Substitutions in a minibinder against a Chitinophagaceae DUF4286 family protein

A phenylalanine on a β-strand marked the binding site on this DUF4286 family protein from Chitinophagaceae, with an acidic loop nearby. All structures and effects reported here came from computational prediction, and none was measured.

Target sequence: MILYNVTIKPDWDIHEAWVEWMKGEHFNDMQSTGLIKRCQLLRLLDMDESDGPTYACQYFLDGLADYQEYLDKFADDMRQRGDRLWAGKYVAFRSLMEIVN

Starting binder sequence: GKVRVEVDFDENSDPFKVLELLLEHAKSIFKKYEDDDDDDVKKLRSAIEYIEPNKKKLKNDEEAKKFLQDIFDEAASLIYNIISQ

Modelled complex:
């Protein structure tokens, strides 16, 4: 199983709207691809919050082939949807992990 | 368990801010586990001590992107290995 993790710090002034959008519309869109089986939103504790809260957006896929298909078919569109609303109002990095337990 | 990390950061993101976010995450994890007798915790400390002074030498976005590409996989892997124990 593959975990696609996005660590993201939205600005304070938009963070509540971003959380509602993420949990509702965006997670539904991601699952509608048929490649992302589960979504999870976590808030990181003990982070510097001067510039905003920090979250982990976690996307679970069955395998690397499903992740590659997500990249090929959906990732650019999903990024554009997010950037239409939030560009310049967050900082993020992405990591891809294999779950080994 | 071990984690293999592949890195991507948004081309529209400020690489200095991405580097700061990674460093903040690394420091938070190190602070939480700093008393553990663990090789990955020791390596994470070393990574932080390498990143902080070198971050101050970066002059532009291109240097910051290159530096971030050079250090990101190791730093992120250490963070996630420590958390997953």
């Amino acid at each position: 199983m593959i975990l696609y993790n996005v660590t993201i710090k939205p600005d304070w002034d938009i963070h509540e709207a971003w959380v509602e959008w993420m949990k509702g519309e965006h997670f539904n869109d991601m699952q509608s691809t048929g490649l992302i089986k589960r979504c999870q939103l976590l808030r990181l504790l003990d982070m510097d919050e001067s510039d905003g809260p920090t979250y982990a957006c976690q996307y679970f896929l069955d395998g690397l082939a499903d992740y590659q298909e997500y990249l090929d078919k959906f990732a650019d569109d999903m990024r554009q949807r997010g950037d239409r609303l939030w560009a310049g109002k967050y900082v993020a990095f992405r990591s891809l992990m294999e779950i080994v337990n | 368990g071990k984690v293999r990390v592949e890195v991507d950061f948004d081309e529209n993101s400020d690489p200095f801010k991405v580097l700061e976010l990674l460093l903040e995450h690394a420091k938070s994890i190190f602070k939480k586990y700093e008393d553990d007798d663990d090789d990955d915790v020791k390596k994470l400390r070393s990574a932080i001590e390498y990143i902080e002074p070198n971050k101050k030498k970066l002059k532009n976005d291109e240097e910051a992107k290159k530096f971030l590409q050079d250090i990101f996989d190791e730093a992120a892997s250490l963070i996630y290995n420590i958390i997953s124990q």

The 85-residue binder paired its first strand with target residues R94 to L96, while its first and third helices covered target F93. Each mutant was built on, and compared with, the working design, the best up to that point.

1. V18I and L21F enlarged two residues of binder helix 1. V18 had grazed target V91, A92 and F93, and L21 had packed against these and target T7 and K9. The mutant was predicted to bind worse and was dropped. It had no reliable pose, perhaps because the added bulk crowded the target's sheet.

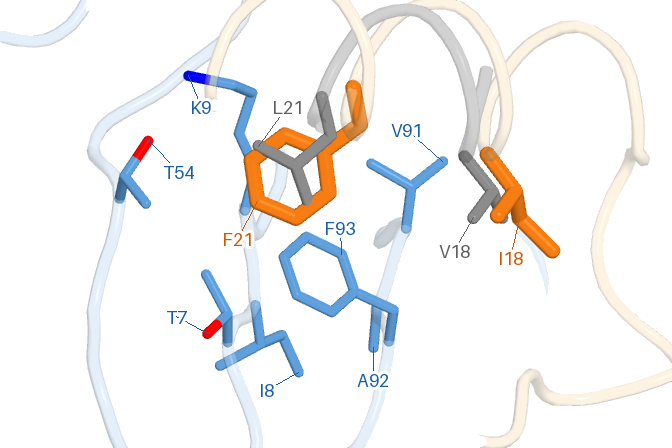
L21F and V18I near target T7, K9, V91 and F93, with old side chains gray, new ones orange and target residues blue. Throughout, dashed lines are the polar contacts of just the one model drawn; a bond that most other predictions lack is treated as absent in the text.

2. K2R and E6R placed arginines near the binder's N terminus. K2 had brushed target E98 and V100, while E6 had packed on target L96 and hydrogen-bonded to it, backbone to backbone. Predicted binding was unchanged, and neither was kept. R6 retained the backbone bond, which plausibly mattered more than side-chain charge.

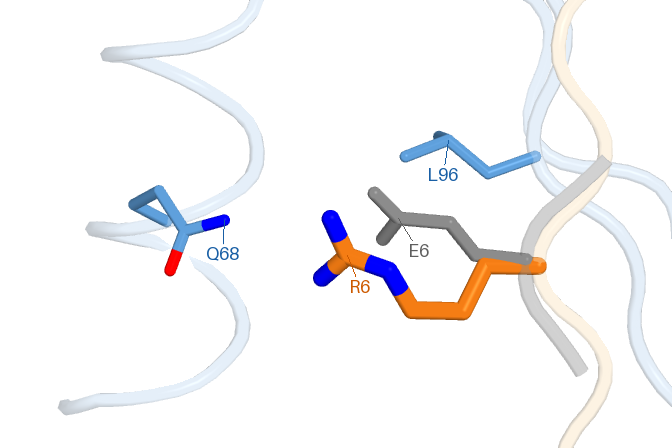
E6R beside target Q68 and L96.

3. V18W and L21D altered the helix 1 pair facing target V91 to F93. Modelled binding came out weaker than for the working design, which was retained. No dependable pose emerged. A carboxylate against nonpolar surface or an oversized indole could each have been responsible.

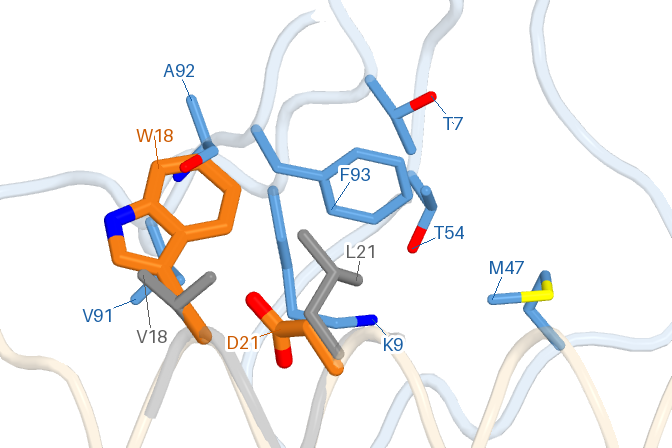
L21D and V18W, laid onto the earlier design's pose, near target T7, K9, V91 and F93.

4. K17R and Y80L replaced a lysine resting on target V91 and a helix 3 tyrosine that had hydrogen-bonded to target N5 and T7 and packed on M97. The computed verdict was impairment, and both were discarded. The pose was uncertain. Leucine lacks tyrosine's hydrogen-bonding hydroxyl, although the arginine may also have contributed.

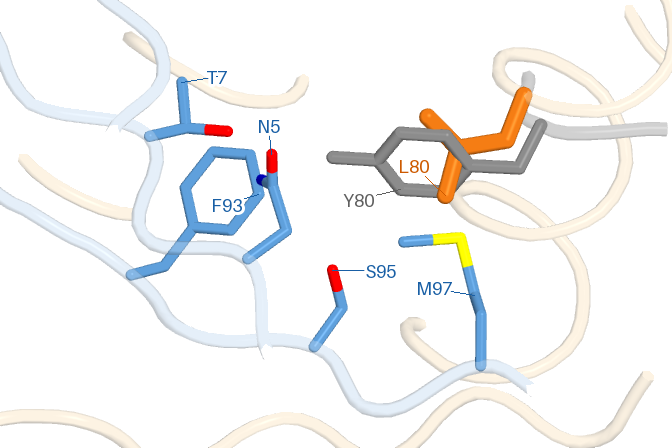
Y80L near target N5, T7 and M97.

5. E24L removed a helix 1 carboxylate that had formed a salt bridge with target K9 while lying close to the like-charged target D48. Predicted affinity decreased, and the substitution was not kept. The binder could not be placed with confidence, suggesting that a nonpolar side chain suited this charged patch poorly.

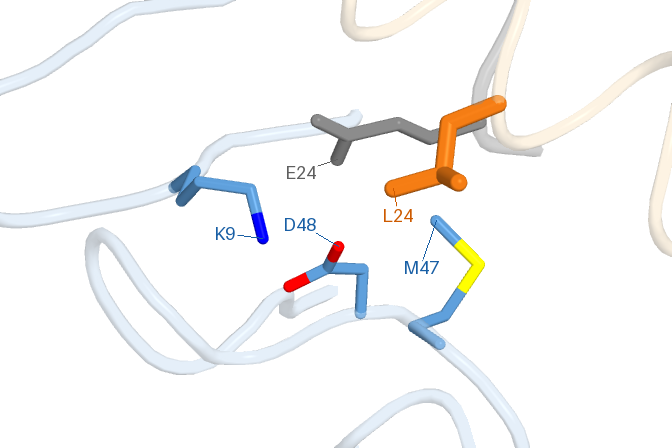
E24L near target K9, M47 and D48.

6. V7A and K31R changed a strand valine that had skimmed target R94 and a helix 1 lysine without a steady partner. The pair was a predicted gain for binding and entered the working design. A7 remained peripheral, whereas R31 formed a salt bridge with target D46 and hydrogen-bonded to its backbone. These bonds offered a likely explanation, though neither substitution was tested alone.

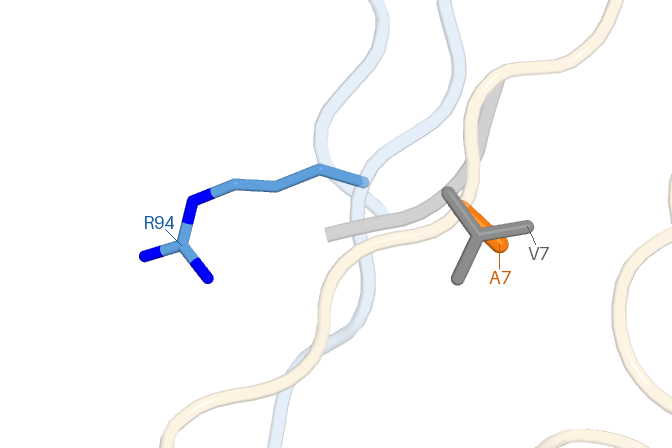
V7A beside target R94.

7. F72L exchanged a helix 3 ring packed on target F93 for a smaller aliphatic side chain. The mutant was predicted to bind better and became the working design. L72 packed on the same target residue, so the contacts did not explain the gain. Leucine may simply have fitted more easily.

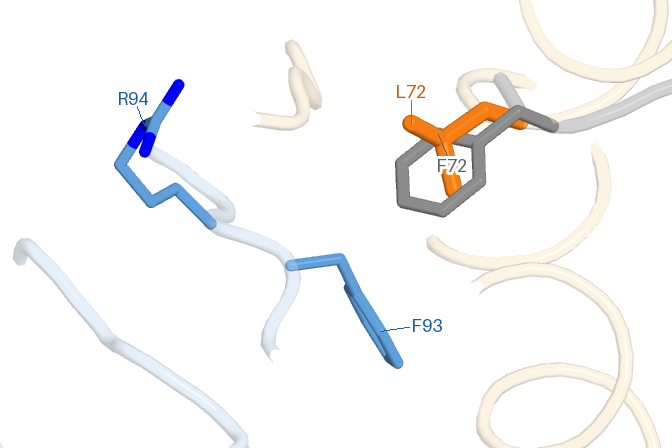
F72L beside target F93 and R94.

8. F9N and L72V altered a binder loop residue lightly touching target A92 to R94 and the leucine against target F93. The prediction was a far worse binder, and both were rejected. No credible pose remained. Together they probably stripped away too much hydrophobic cover around target F93, and may have loosened the binder's core.

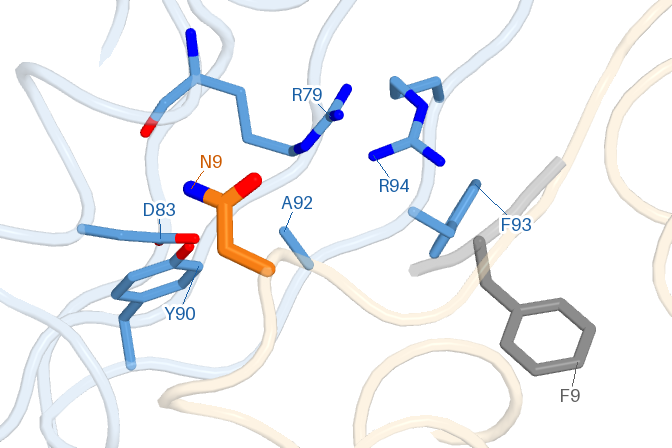
F9N, laid onto the earlier design's pose, near target A92, F93 and R94.

9. S13Q lengthened a binder loop residue that had made no lasting target contact. Computed binding came out far stronger than for the working design, and Q13 was adopted. It hydrogen-bonded to the backbone of target A92, which serine was presumably too short to reach. The gain came despite the loss of binder L21's packing on target A92 and binder Y80's bond to target T7.

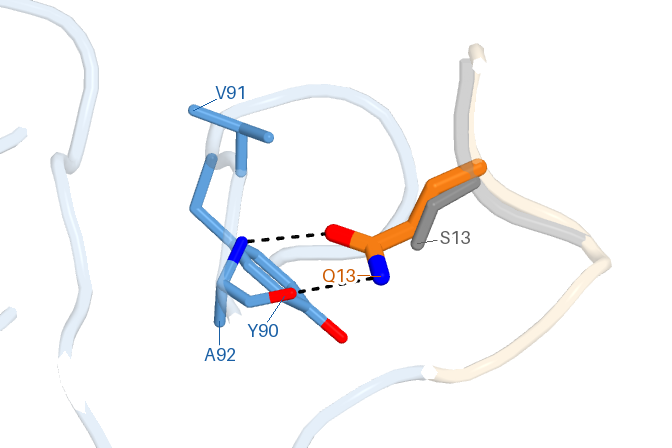
S13Q beside target Y90, V91 and A92.

10. V5A and A7R changed a binder valine packed on target S95 and M97 and an alanine in slight contact with target R94 and S95. The predicted verdict was severe impairment, and the working design stood. A5 lost its hold, and R7 added no firm contact. Binder E6 gave up its backbone bond to target L96 and formed salt bridges with target R79 and R94, suggesting that the strand had slipped out of place.

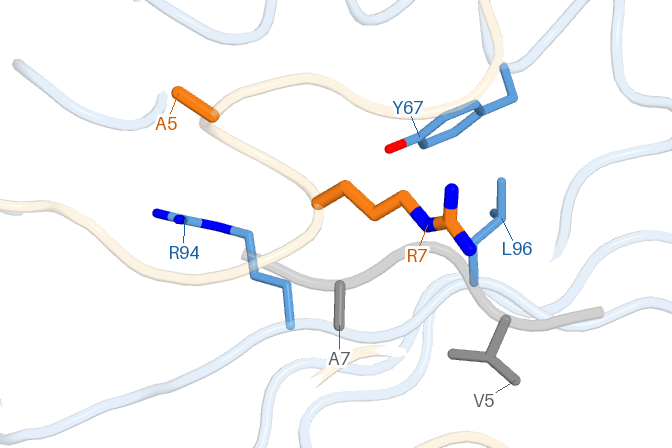
V5A and A7R, with the old binder laid onto the new pose, near target Y67, R94 and L96.

11. E6I and E24D replaced two glutamates, one backbone-bonded to target L96, the other salt-bridged to target K9 and lying against D48. Predicted affinity increased, and both were carried forward. I6 kept the backbone bond. D24 gave up the salt bridge but packed on target M47 and D48 and hydrogen-bonded to the D48 backbone. The shorter acid may have fitted this loop better, or isoleucine may have favored the strand conformation.

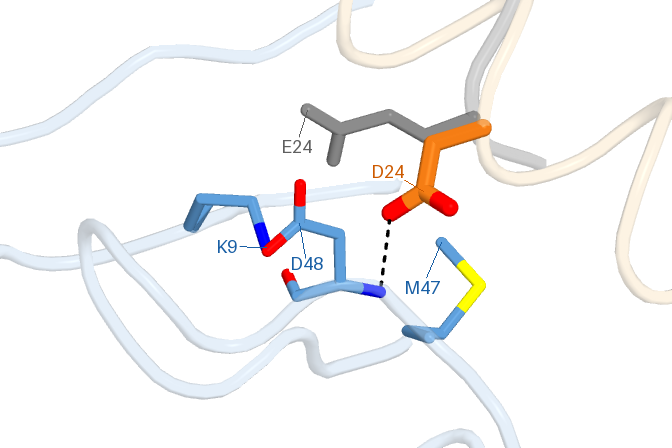
E24D near target K9, M47 and D48.

12. L21F and D24E enlarged the leucine on target T7, K9, V91 and F93 and the aspartate against target M47 and D48. The pair was a large predicted loss and was set aside. F21 also reached target I8, T54 and A92, and E24 regained the salt bridge to target K9 but lost the backbone bond. Binder Q13 and K17 stopped packing on target V91, and binder H25 on target L44, as though the extra bulk had displaced the helix.

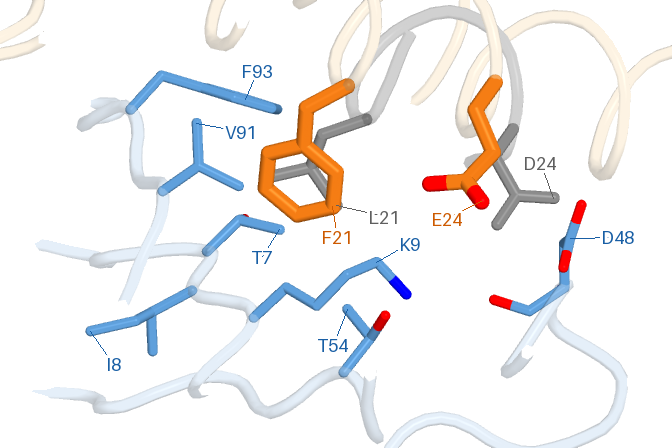
L21F and D24E near target T7, K9, D48, V91 and F93.

13. I6L swapped isomers at the position paired with target L96. The mutant was predicted to bind about equally, and I6 stayed. The backbone bond persisted, again suggesting tolerance for different side chains here.

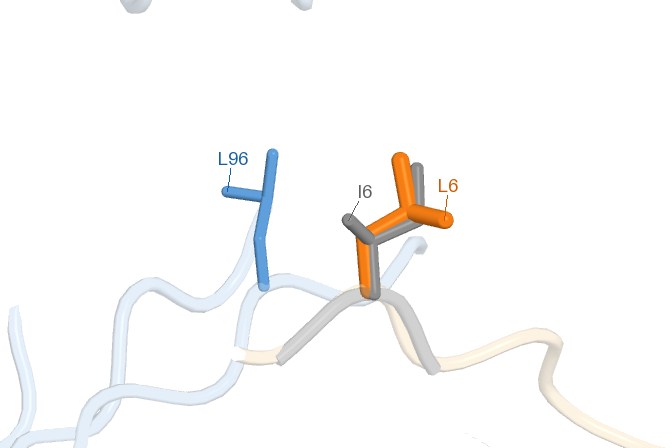
I6L beside target L96.

14. D8F and Q13Y introduced aromatic rings. D8 had held target R94 through a backbone bond and a salt bridge, and Q13 had packed on target V91 and bonded to the A92 backbone. The result was a far worse predicted binder, which was discarded. F8 kept the backbone bond, but both it and binder D10 lacked the earlier salt bridges to target R94. Y13 packed on target Y90 to A92 and hydrogen-bonded to Y90 instead of A92. The new packing apparently could not replace the polar contacts.

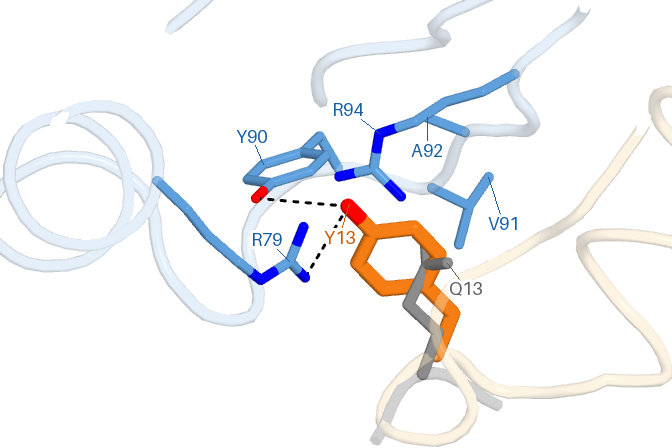
Q13Y near target Y90, V91 and A92.

15. D14P placed proline at a binder loop position with no steady target contact. Modelled binding came out weaker than for the working design, so D14 remained. P14 packed on target V91, but binder V18 lost that contact. Binder D10 left target R94 and approached the like-charged target D83, possibly because the rigid proline had reshaped the loop.

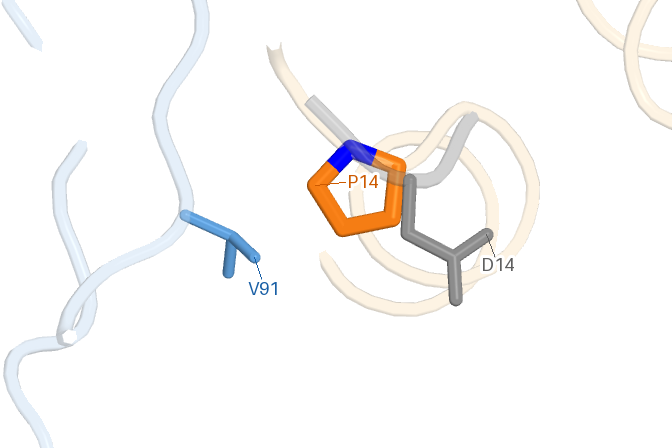
D14P beside target V91.

16. D8S removed the charge from the strand residue that was both backbone-bonded and salt-bridged to target R94. The computed verdict was no change, and D8 was retained. S8 preserved only the backbone bond, implying that this salt bridge was dispensable.

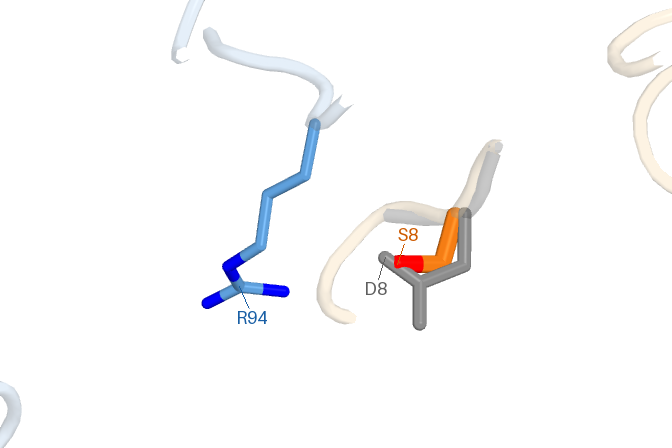
D8S beside target R94.

17. A76V enlarged a helix 3 residue that had grazed target S95. Predicted affinity was maintained, and the substitution was not adopted. V76 packed on target F93, and binder A7 on target S95, but more cover in this well-packed region seemed to add little.

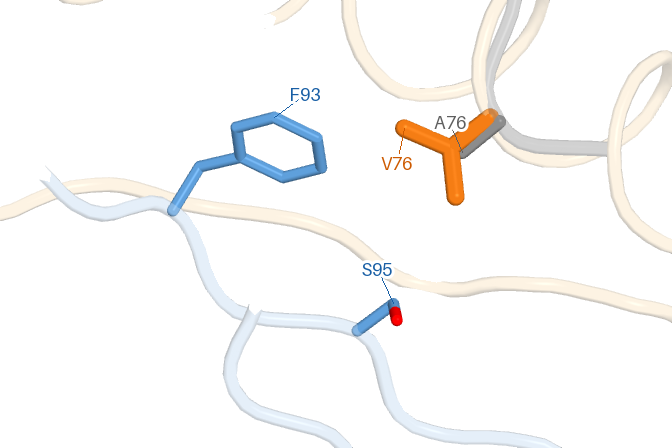
A76V near target F93 and S95.

The best design overall was mutant 11, carrying E6I, V7A, S13Q, E24D, K31R and F72L. It was predicted to bind far better than the start, with a confidently modelled interface.

Final binder sequence: GKVRVIADFDENQDPFKVLELLLDHAKSIFRKYEDDDDDDVKKLRSAIEYIEPNKKKLKNDEEAKKFLQDILDEAASLIYNIISQ

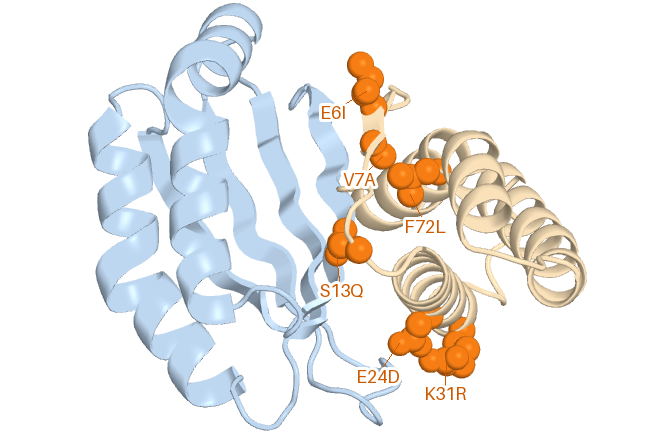
The final complex, with the target pale blue, the binder pale orange and side chains differing from the start as orange spheres.

The predictions favored a binder that covered target F93 with hydrophobic side chains: binder F9, L21, L22 and L72, with leucine preferred to phenylalanine at 72. They favored backbone pairing of binder positions 6 and 8 with target L96 and R94, where several side chains were tolerated, flanked by binder V5 on target S95 and M97. Binder Y80, bonded to target N5, was also retained.

At the edges, the models preferred polar side chains able to reach the target's backbone: most clearly glutamine at binder position 13 for target A92 and, on evidence from paired substitutions, aspartate at 24 for target D48 and arginine at 31 for target D46. They disfavored leucine at 24 and proline at 14. Combinations that put a ring or charge at 21, shrank 9 and 72, shrank 5 while enlarging 7, or made 8 and 13 aromatic were also predicted to weaken binding.